The surface covered by this nanobody lay on an SCP domain-containing protein from Streptosporangiaceae. It took in a strand bearing a tryptophan and two glycines, basic side chains from a helix, and loops rich in glutamate and histidine.

Target sequence: MTGTRPALPNATTPEFQAEALAEANAYRAKHHAPPLVMDPELNAYALERASSRSEQEKLAAGHTGLRAQTGENIFWGGDAEALPGSRAVKKWYDEIAAYDFAAAQFSPGAGHFTQLVWKASTKVGIARVAGQPGEYFETYIVFVFEERGNMQGAFADNVLPA

Starting nanobody: EVQLQESGGGLVQAGGSLRLSCAASGSIAQYNLYGWYRQAPGKQREVVAVINDDDFARYVDSVKGRFTISRDNAKNTVYLQMNSLKPEDTAVYYCNVDDDNDPDLEEWGKGTLVTVSS

Backbone model:
Amino acid sequence: MTGTRPALPNATTPEFQAEALAEANAYRAKHHAPPLVMDPELNAYALERASSRSEQEKLAAGHTGLRAQTGENIFWGGDAEALPGSRAVKKWYDEIAAYDFAAAQFSPGAGHFTQLVWKASTKVGIARVAGQPGEYFETYIVFVFEERGNMQGAFADNVLPA
Amino acid sequence: EVQLQESGGGLVQAGGSLRLSCAASGSIAQYNLYGWYRQAPGKQREVVAVINDDDFARYVDSVKGRFTISRDNAKNTVYLQMNSLKPEDTAVYYCNVDDDNDPDLEEWGKGTLVTVSS
């Protein structure tokens, strides 16, 4: 399934990025992970990713074309206006309920949480696209992380309990 | 990996209603995207409705106001309520569950035929 519409407009602002980063770093601090630092090249990449995803009628495309060294969290939602970064970050963090800290391995339904708090990820790119191409106002938010998280065998060292 | 089985299809007169169910063999809470697709004879499979794990739903224009997607994670089931059916809705309907961050989690049902007679 290929894209069927123009990409949604860029809705990334410095205020959005600062709010989203602060929310992510608050959760990371609870889990003893160092704060993420935004990287301008990763911000541009996240915008490419968010724009490309917004062109799809099949909303899930996985991580098609993602750079091998980066991880990615994607959010899609709808409201009367563009959704804030805290909405996406909270949704990803709430997957903690599905993570089995004792097993310390990939847990289905927890992948956004484990990437969010992944200790070895130190850089992030943050972007949002949003608009109303038809009846529905839609928001896509993308974080791109470097180094890539969710590596098999590395969960115990990178996903620490609060 | 869950397996999906659709039910509720059949023959119905135009203007009638059907409710499709998609029963999963295990938990669907691990997915964040749930959908119904259809394929009419000689056509490509098309999206009908998609709902995310915040219950935000999107529909193809031709079914808006007539179809409603819903899910019940406690029953591991996705539903499509189809009202005011038209002959143009005749197709095999497929259930899909997916994770927008991990395409290896995507699963498809086997399909259920809906035939709408004039």

All structures here were computer models of the two proteins together, so every binding outcome is a prediction, not a measurement. Numbering runs sequentially along each chain, without an antibody scheme.

At the start, the binder's CDR2 lay over target Trp76 and formed salt bridges with Arg87, Lys91 and Glu138, while CDR3 reached target His63 and His112. Each mutant was compared with the parent sequence, meaning the best design up to that point. All mutations were in the binder.

## Mutant 1: position 56

Leucine in place of Phe56, in CDR2, came out far behind in the prediction. The phenyl ring had rested against target Trp76, Gly77, Gly78, Tyr136 and Glu138, whereas the leucine mutant could not be placed reliably on the target. Glycines leave a strand's backbone exposed, and a flat ring probably covered that surface better than a branched side chain could.

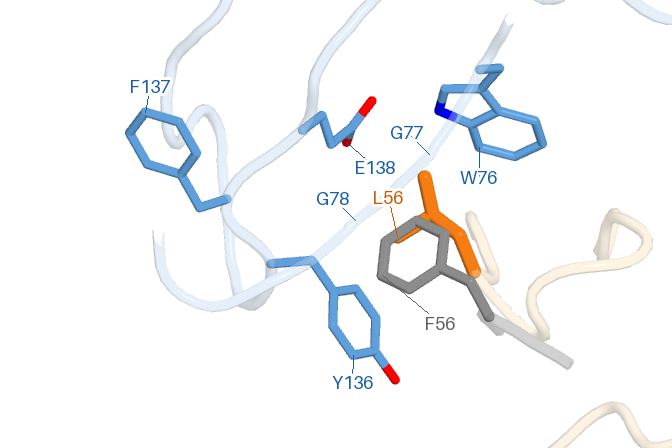
Leucine (new side chain, orange) in place of Phe56 (old side chain, gray), with target residues in blue, including Trp76, Gly77, Gly78 and Tyr136. Each close-up shows one of several predicted models, with close polar atoms joined by dashes; some don't hold up in repeat predictions, and the text doesn't count them.

## Mutant 2: position 56

With threonine in place of Phe56, the design also came out far behind in the prediction. No dependable complex emerged, so there were no new contacts to inspect. Being small and partly polar, threonine presumably left much of the patch between target Trp76 and Tyr136 uncovered.

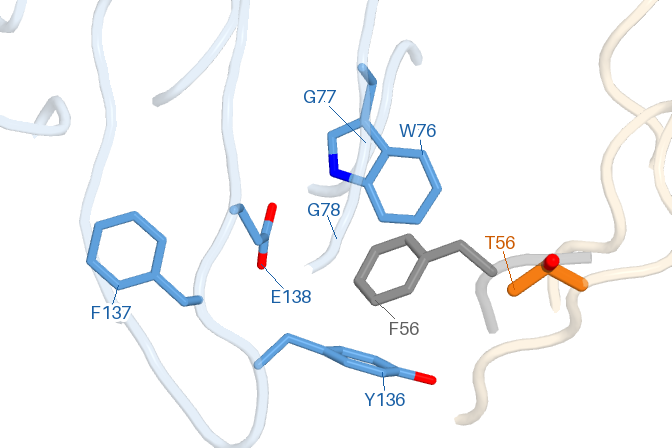
Threonine in place of Phe56, beside target Trp76, Gly77, Gly78 and Tyr136.

## Mutant 3: position 58

Lysine in place of Arg58, in CDR2, came out ahead in the prediction. Arginine had leaned on target Glu57, Leu59 and Trp76, with a hydrogen bond to the Glu57 backbone and a salt bridge to Glu138. Lysine bridged to both glutamates and lay against target Trp76, Tyr136 and Glu138, although the like charge of target Arg5 remained close. Its compact amine may have fitted this acidic spot more snugly than the broad guanidinium group. This mutant became the parent sequence.

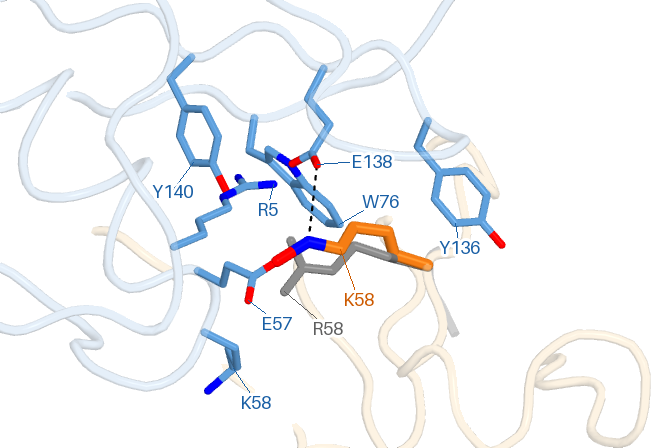
Lysine in place of Arg58, among target Arg5, Glu57, Trp76, Tyr136 and Glu138.

## Mutant 4: positions 56, 98 and 101

This mutant combined tryptophan in place of Phe56 with two CDR3 mutations, asparagine in place of Asp98 and methionine in place of Asn101. In the prediction it came out far behind. Asp98 had only grazed target Ala61, but Asn101 had hydrogen-bonded to target His63, Asn73 and His112. Methionine cannot replace an amide's hydrogen bonds, and tryptophan may have been too large for the Phe56 site. Without a trustworthy model, the effects could not be separated.

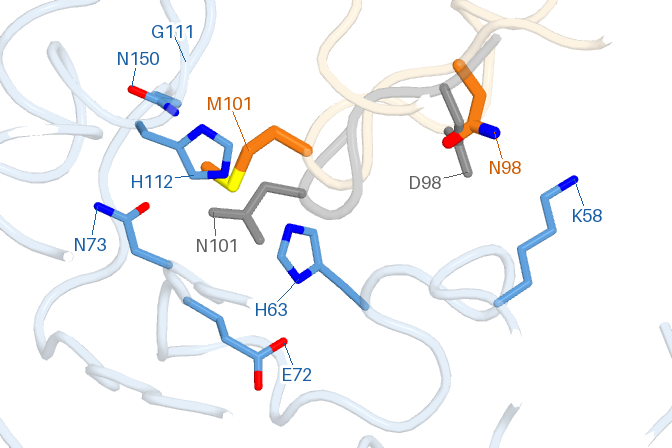
Methionine in place of Asn101 and asparagine in place of Asp98, with target Lys58, His63, Asn73 and His112.

## Mutant 5: position 99

Arginine in place of Asp99, in CDR3, left the design far behind in the prediction. The aspartate had made only glancing contact with target His112, and the mutant had no convincing placement. So slight a contact does not explain the loss, though a long, positive side chain may have been unwelcome there.

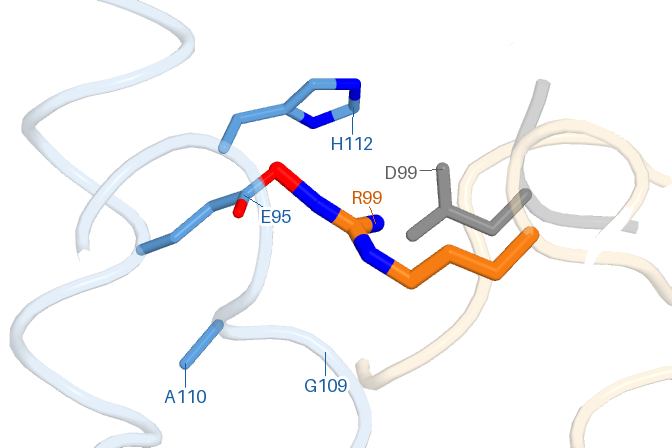
Arginine in place of Asp99, near target Glu95, Gly109 and His112.

## Mutant 6: positions 30, 99 and 103

Leucine in place of Gln30, in CDR1, came with tyrosine in place of Asp99 and aspartate in place of Pro103, both in CDR3. Together they came out far ahead in the prediction, and all three entered the parent sequence.

Where Asp99 had hardly reached the target, Tyr99 nestled against its Glu95, Gly109 and His112. It hydrogen-bonded to the Glu95 and His112 side chains and to the backbone of target Gly111 and His112. A ring tipped with a hydroxyl can cover a loop while satisfying its polar groups, which makes tyrosine a plausible contributor, although the mutations were not tested separately.

Gln30 had rested on target Pro108, which Leu30 merely brushed. Pro103 had skimmed target Gly62, and Asp103 made no lasting contact. The whole binder also shifted. Its Val47 gained contact with target Met1 and Lys58, its Asp53 traded a salt bridge with target Lys91 for a backbone hydrogen bond, and its Asn101 let go of target His112.

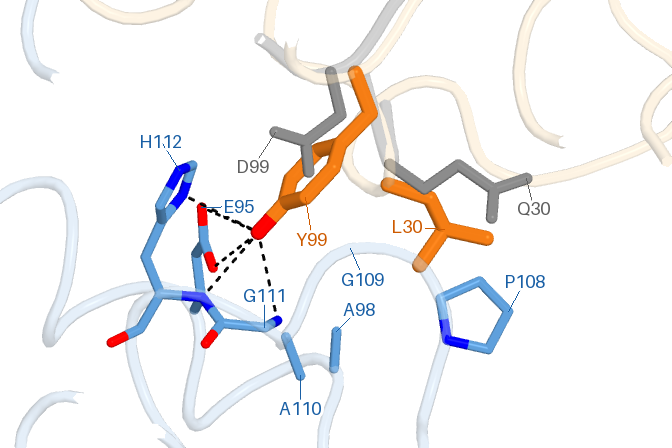
Tyrosine in place of Asp99 and leucine in place of Gln30, with target Glu95, Pro108, Gly109, Gly111 and His112.

## Mutant 7: positions 30, 53 and 58

The mutations were glycine in place of Leu30, asparagine in place of Asp53 and arginine in place of Lys58. This set came out far behind the new parent sequence in the prediction.

Gly30 retained only a faint touch on target Gly109. Asn53 kept the backbone hydrogen bond to target Lys91 and removed a negative charge near target Glu95. Arg58 kept both of lysine's salt bridges but no longer fitted closely against target Met1 and Glu138. Meanwhile, binder Leu33, Tyr37 and Val47 all lost their packing against target Lys58. Looser packing may therefore have been the cost, though no single mutation could be blamed.

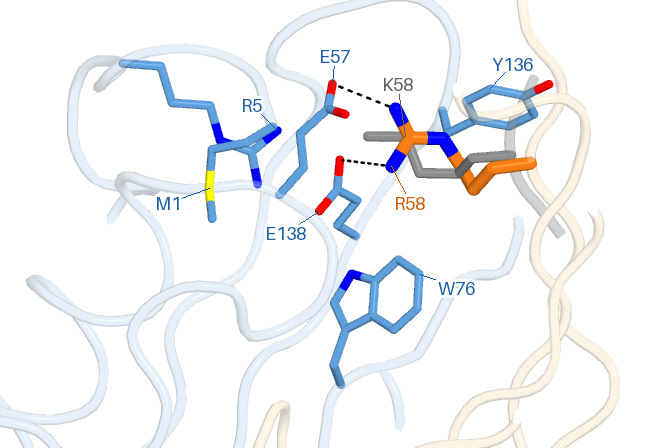
Arginine in place of binder Lys58, among target Met1, Glu57, Trp76, Tyr136 and Glu138.

## Mutant 8: positions 33, 52 and 99

Phenylalanine in place of Leu33, serine in place of Asn52 and lysine in place of Tyr99 altered all three CDRs, and the prediction put the mutant far behind. Leu33 had sat against target Lys58 and Trp76, Asn52 had hydrogen-bonded to the Trp76 backbone, and Tyr99 had engaged target Glu95 and His112. The mutant found no clear binding arrangement, perhaps because several separate footholds were disturbed at once.

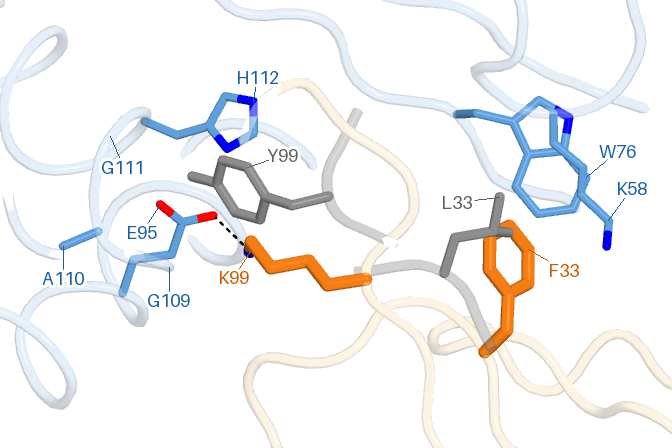
Lysine in place of Tyr99 and phenylalanine in place of Leu33, with target Lys58, Trp76, Glu95 and His112.

## Mutant 9: positions 53, 58 and 102

Asparagine in place of Asp53 and arginine in place of Lys58 returned, now with asparagine in place of Asp102 in CDR3. The design came out far behind in the prediction, and its position on the target was uncertain. Asp102 had no stable partner, while Asp53 had contacted target Lys91 and binder Lys58 had bridged target Glu57 and Glu138. Suspicion fell on the pair of mutations shared with mutant 7, without proof against either.

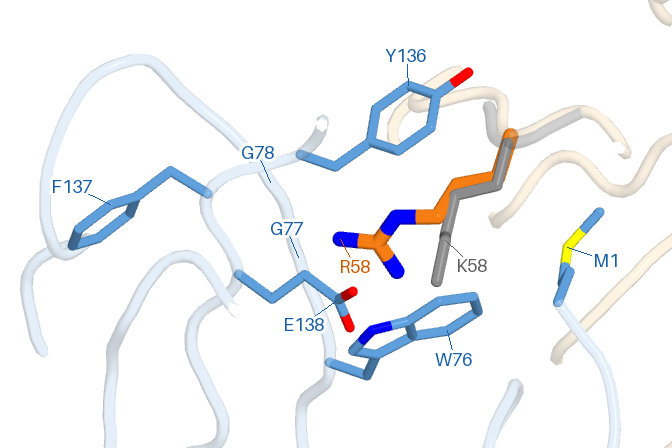
Arginine in place of binder Lys58, overlaid on the parent's pose near target Met1, Trp76, Tyr136 and Glu138.

## Mutant 10: position 99

On its own, arginine in place of Tyr99 came out far behind in the prediction. Pairing with target Glu95 might have seemed possible, but no credible complex resulted. Arginine had now fared badly against both aspartate and tyrosine here. A positive charge was apparently no substitute for the ring's packing and hydrogen bonds around target Glu95 and His112.

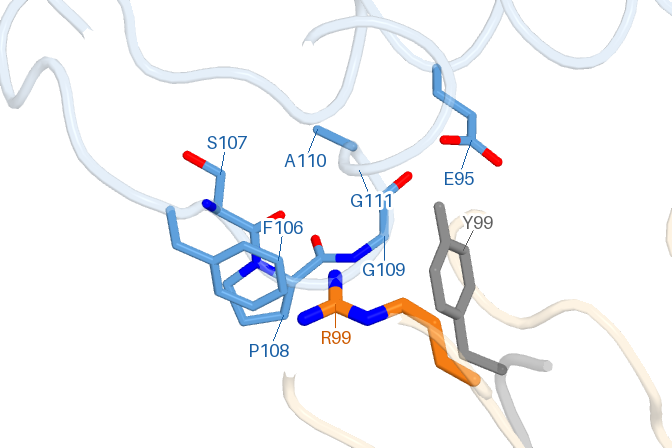
Arginine in place of Tyr99, overlaid on the parent's pose beside target Glu95, Pro108, Gly109 and Gly111.

## Mutant 11: positions 99, 100 and 105

CDR3 received valine in place of Tyr99, glutamine in place of Asp100 and lysine in place of Leu105. The prediction had this mutant far behind, with no reliable structure for the complex. Asp100 had hydrogen-bonded to target His63 and His112, whereas Leu105 had scarcely met target Pro108. Valine lacks tyrosine's reach and hydroxyl, and glutamine is longer than aspartate and neutral, so either could have upset the contacts with the histidines.

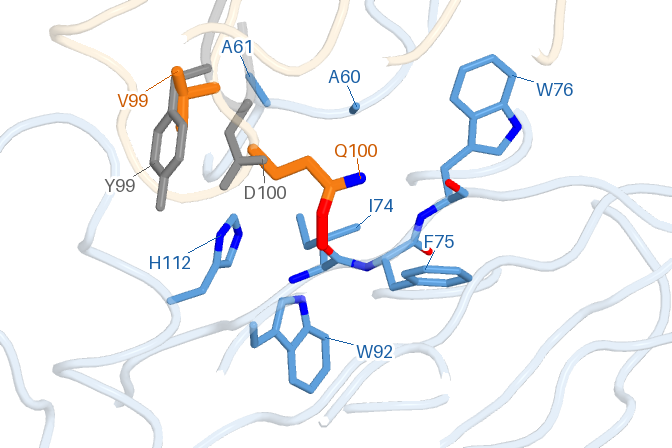
Valine in place of Tyr99 and glutamine in place of Asp100, with target Ala60, Phe75, Trp76 and His112.

## Mutant 12: positions 30, 54 and 100

With isoleucine in place of Leu30, tyrosine in place of Asp54 and histidine in place of Asp100, the design came out far behind in the prediction. In CDR2, Asp54 had tucked against target Phe75, Arg87 and Lys91, forming a salt bridge with Arg87 that tyrosine cannot make. Asp100 had engaged the target's histidines. Replacing both small acids with rings was a likely burden, but the model was too uncertain to show it.

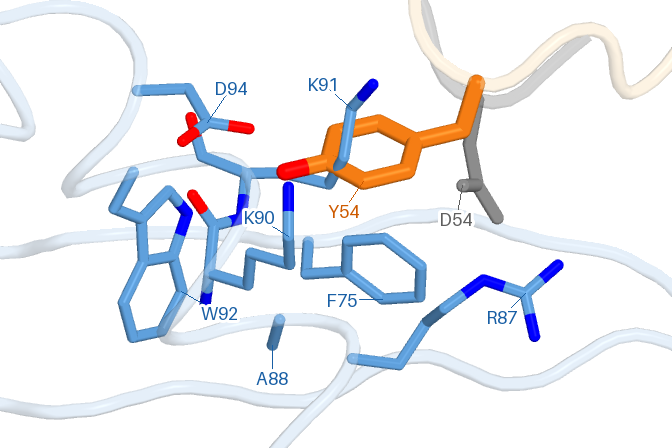
Tyrosine in place of Asp54, overlaid on the parent's pose by target Phe75, Arg87 and Lys91.

## Mutant 13: positions 53, 59 and 101

Serine in place of Asp53, tryptophan in place of Tyr59 and aspartate in place of Asn101 came out far behind in the prediction. Asp53 had bonded to target Lys91 through its backbone, Tyr59 in CDR2 had grazed target Met1 and Tyr136, and Asn101 had rested on target Ala60. The mutant could not be positioned with confidence, and these modest contacts did not explain why.

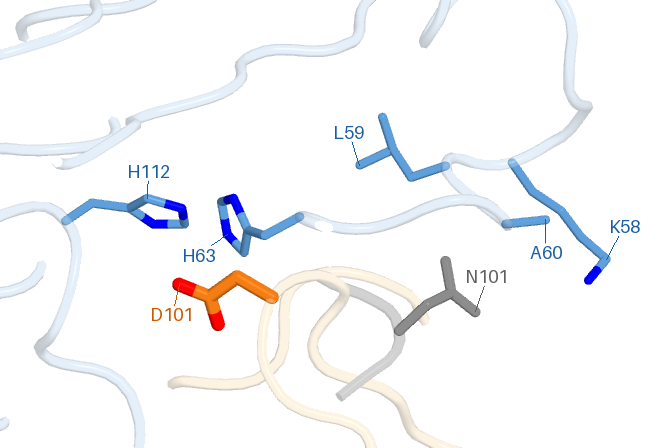
Aspartate in place of Asn101, overlaid on the parent's pose near target Ala60, His63 and His112.

## Mutant 14: positions 56, 57 and 101

Here tyrosine in place of Phe56 and glutamate in place of Ala57, both in CDR2, accompanied aspartate in place of Asn101. In the prediction the combination fell far behind and gave no well-defined complex. Phe56 had lain against target Glu138, with Ala57 just touching target Tyr136. An added hydroxyl and acid may have suited that acidic neighbourhood poorly, although Asp101, shared with mutant 13, could also have been responsible.

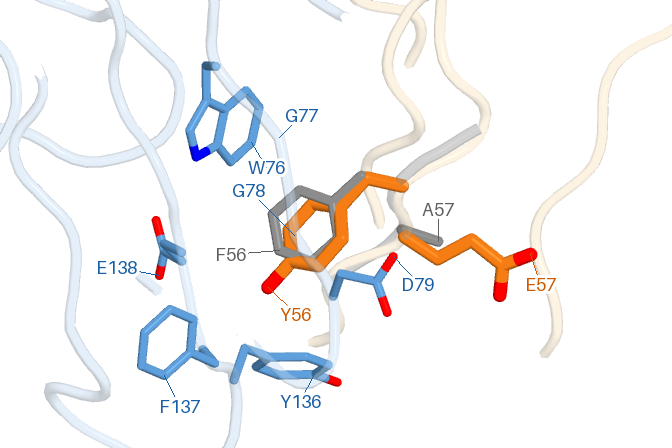
Tyrosine in place of Phe56 and glutamate in place of Ala57, overlaid on the parent's pose with target Trp76, Tyr136 and Glu138.

## Mutant 15: position 100

Glycine in place of Asp100 came out far behind in the prediction. The aspartate had pressed against target His63 and hydrogen-bonded to it and His112, and without it the binder had no dependable placement. This single mutation suggested that the side chain mattered, through those bonds or because glycine made CDR3 too flexible.

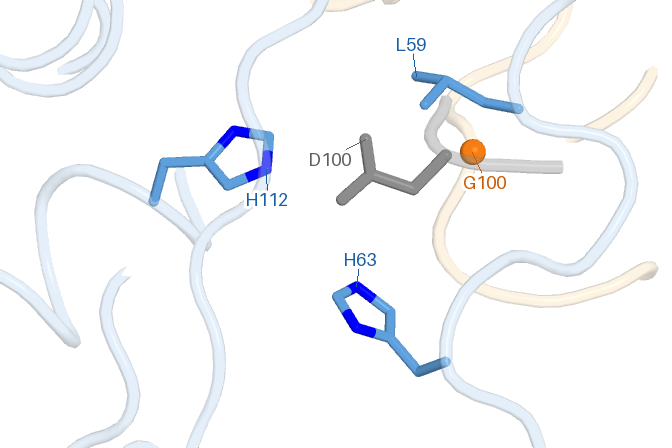
Glycine in place of Asp100, overlaid on the parent's pose beside target Leu59, His63 and His112.

## Mutant 16: position 50

Tyrosine in place of Val50, in CDR2, put the design behind in the prediction. Valine had contacted target Met1, whereas tyrosine hydrogen-bonded to target Glu57 and lay against target Lys58 and Trp76. However, binder Tyr37 and Val47 lost their packing against target Lys58, and binder Lys58 came away from target Trp76. The larger ring seemed to gain its contacts at its neighbours' expense, and the parent sequence kept valine.

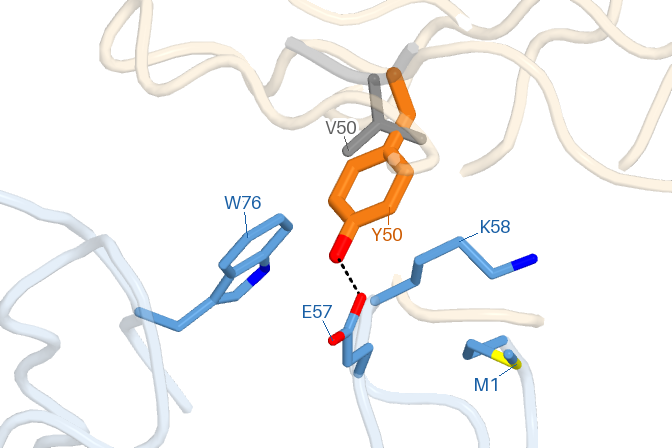
Tyrosine in place of Val50, among target Met1, Glu57, Lys58 and Trp76.

## The resulting design

The best design was mutant 6, which came out far ahead of the starting nanobody in the prediction. It carried leucine in place of Gln30, lysine in place of Arg58, tyrosine in place of Asp99 and aspartate in place of Pro103. Confidence in its modelled interface was moderate.

Its sequence: EVQLQESGGGLVQAGGSLRLSCAASGSIALYNLYGWYRQAPGKQREVVAVINDDDFAKYVDSVKGRFTISRDNAKNTVYLQMNSLKPEDTAVYYCNVDYDNDDDLEEWGKGTLVTVSS

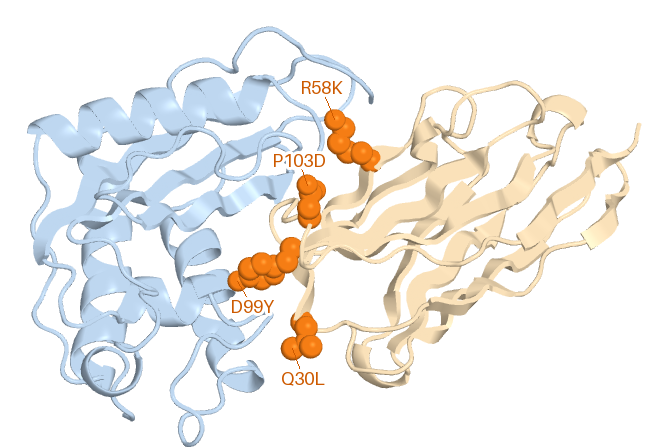
The whole final complex, with the target pale blue, the binder pale orange and the side chains that differ from the start as orange spheres.

In CDR2, the predictions favored phenylalanine at binder position 56, covering the target strand from Trp76 to Gly78, and lysine at 58, between target Glu57 and Glu138. In CDR3, they favored tyrosine at 99, against target Glu95 and His112, and aspartate at 100, bonding to target His63 and His112. The best design also kept a hydrophobic Leu33 and a hydrogen-bonding Asn52 against target Trp76, and an acidic Asp54 beside target Arg87, though none of these was tested alone.

The predictions disfavored smaller, non-aromatic side chains at binder position 56, arginine at 99, glycine at 100 and a bulky tyrosine at 50. On this surface they preferred designs that kept both the CDR2 and CDR3 contacts while preserving the packing of binder Leu33, Tyr37 and Val47 around target Lys58.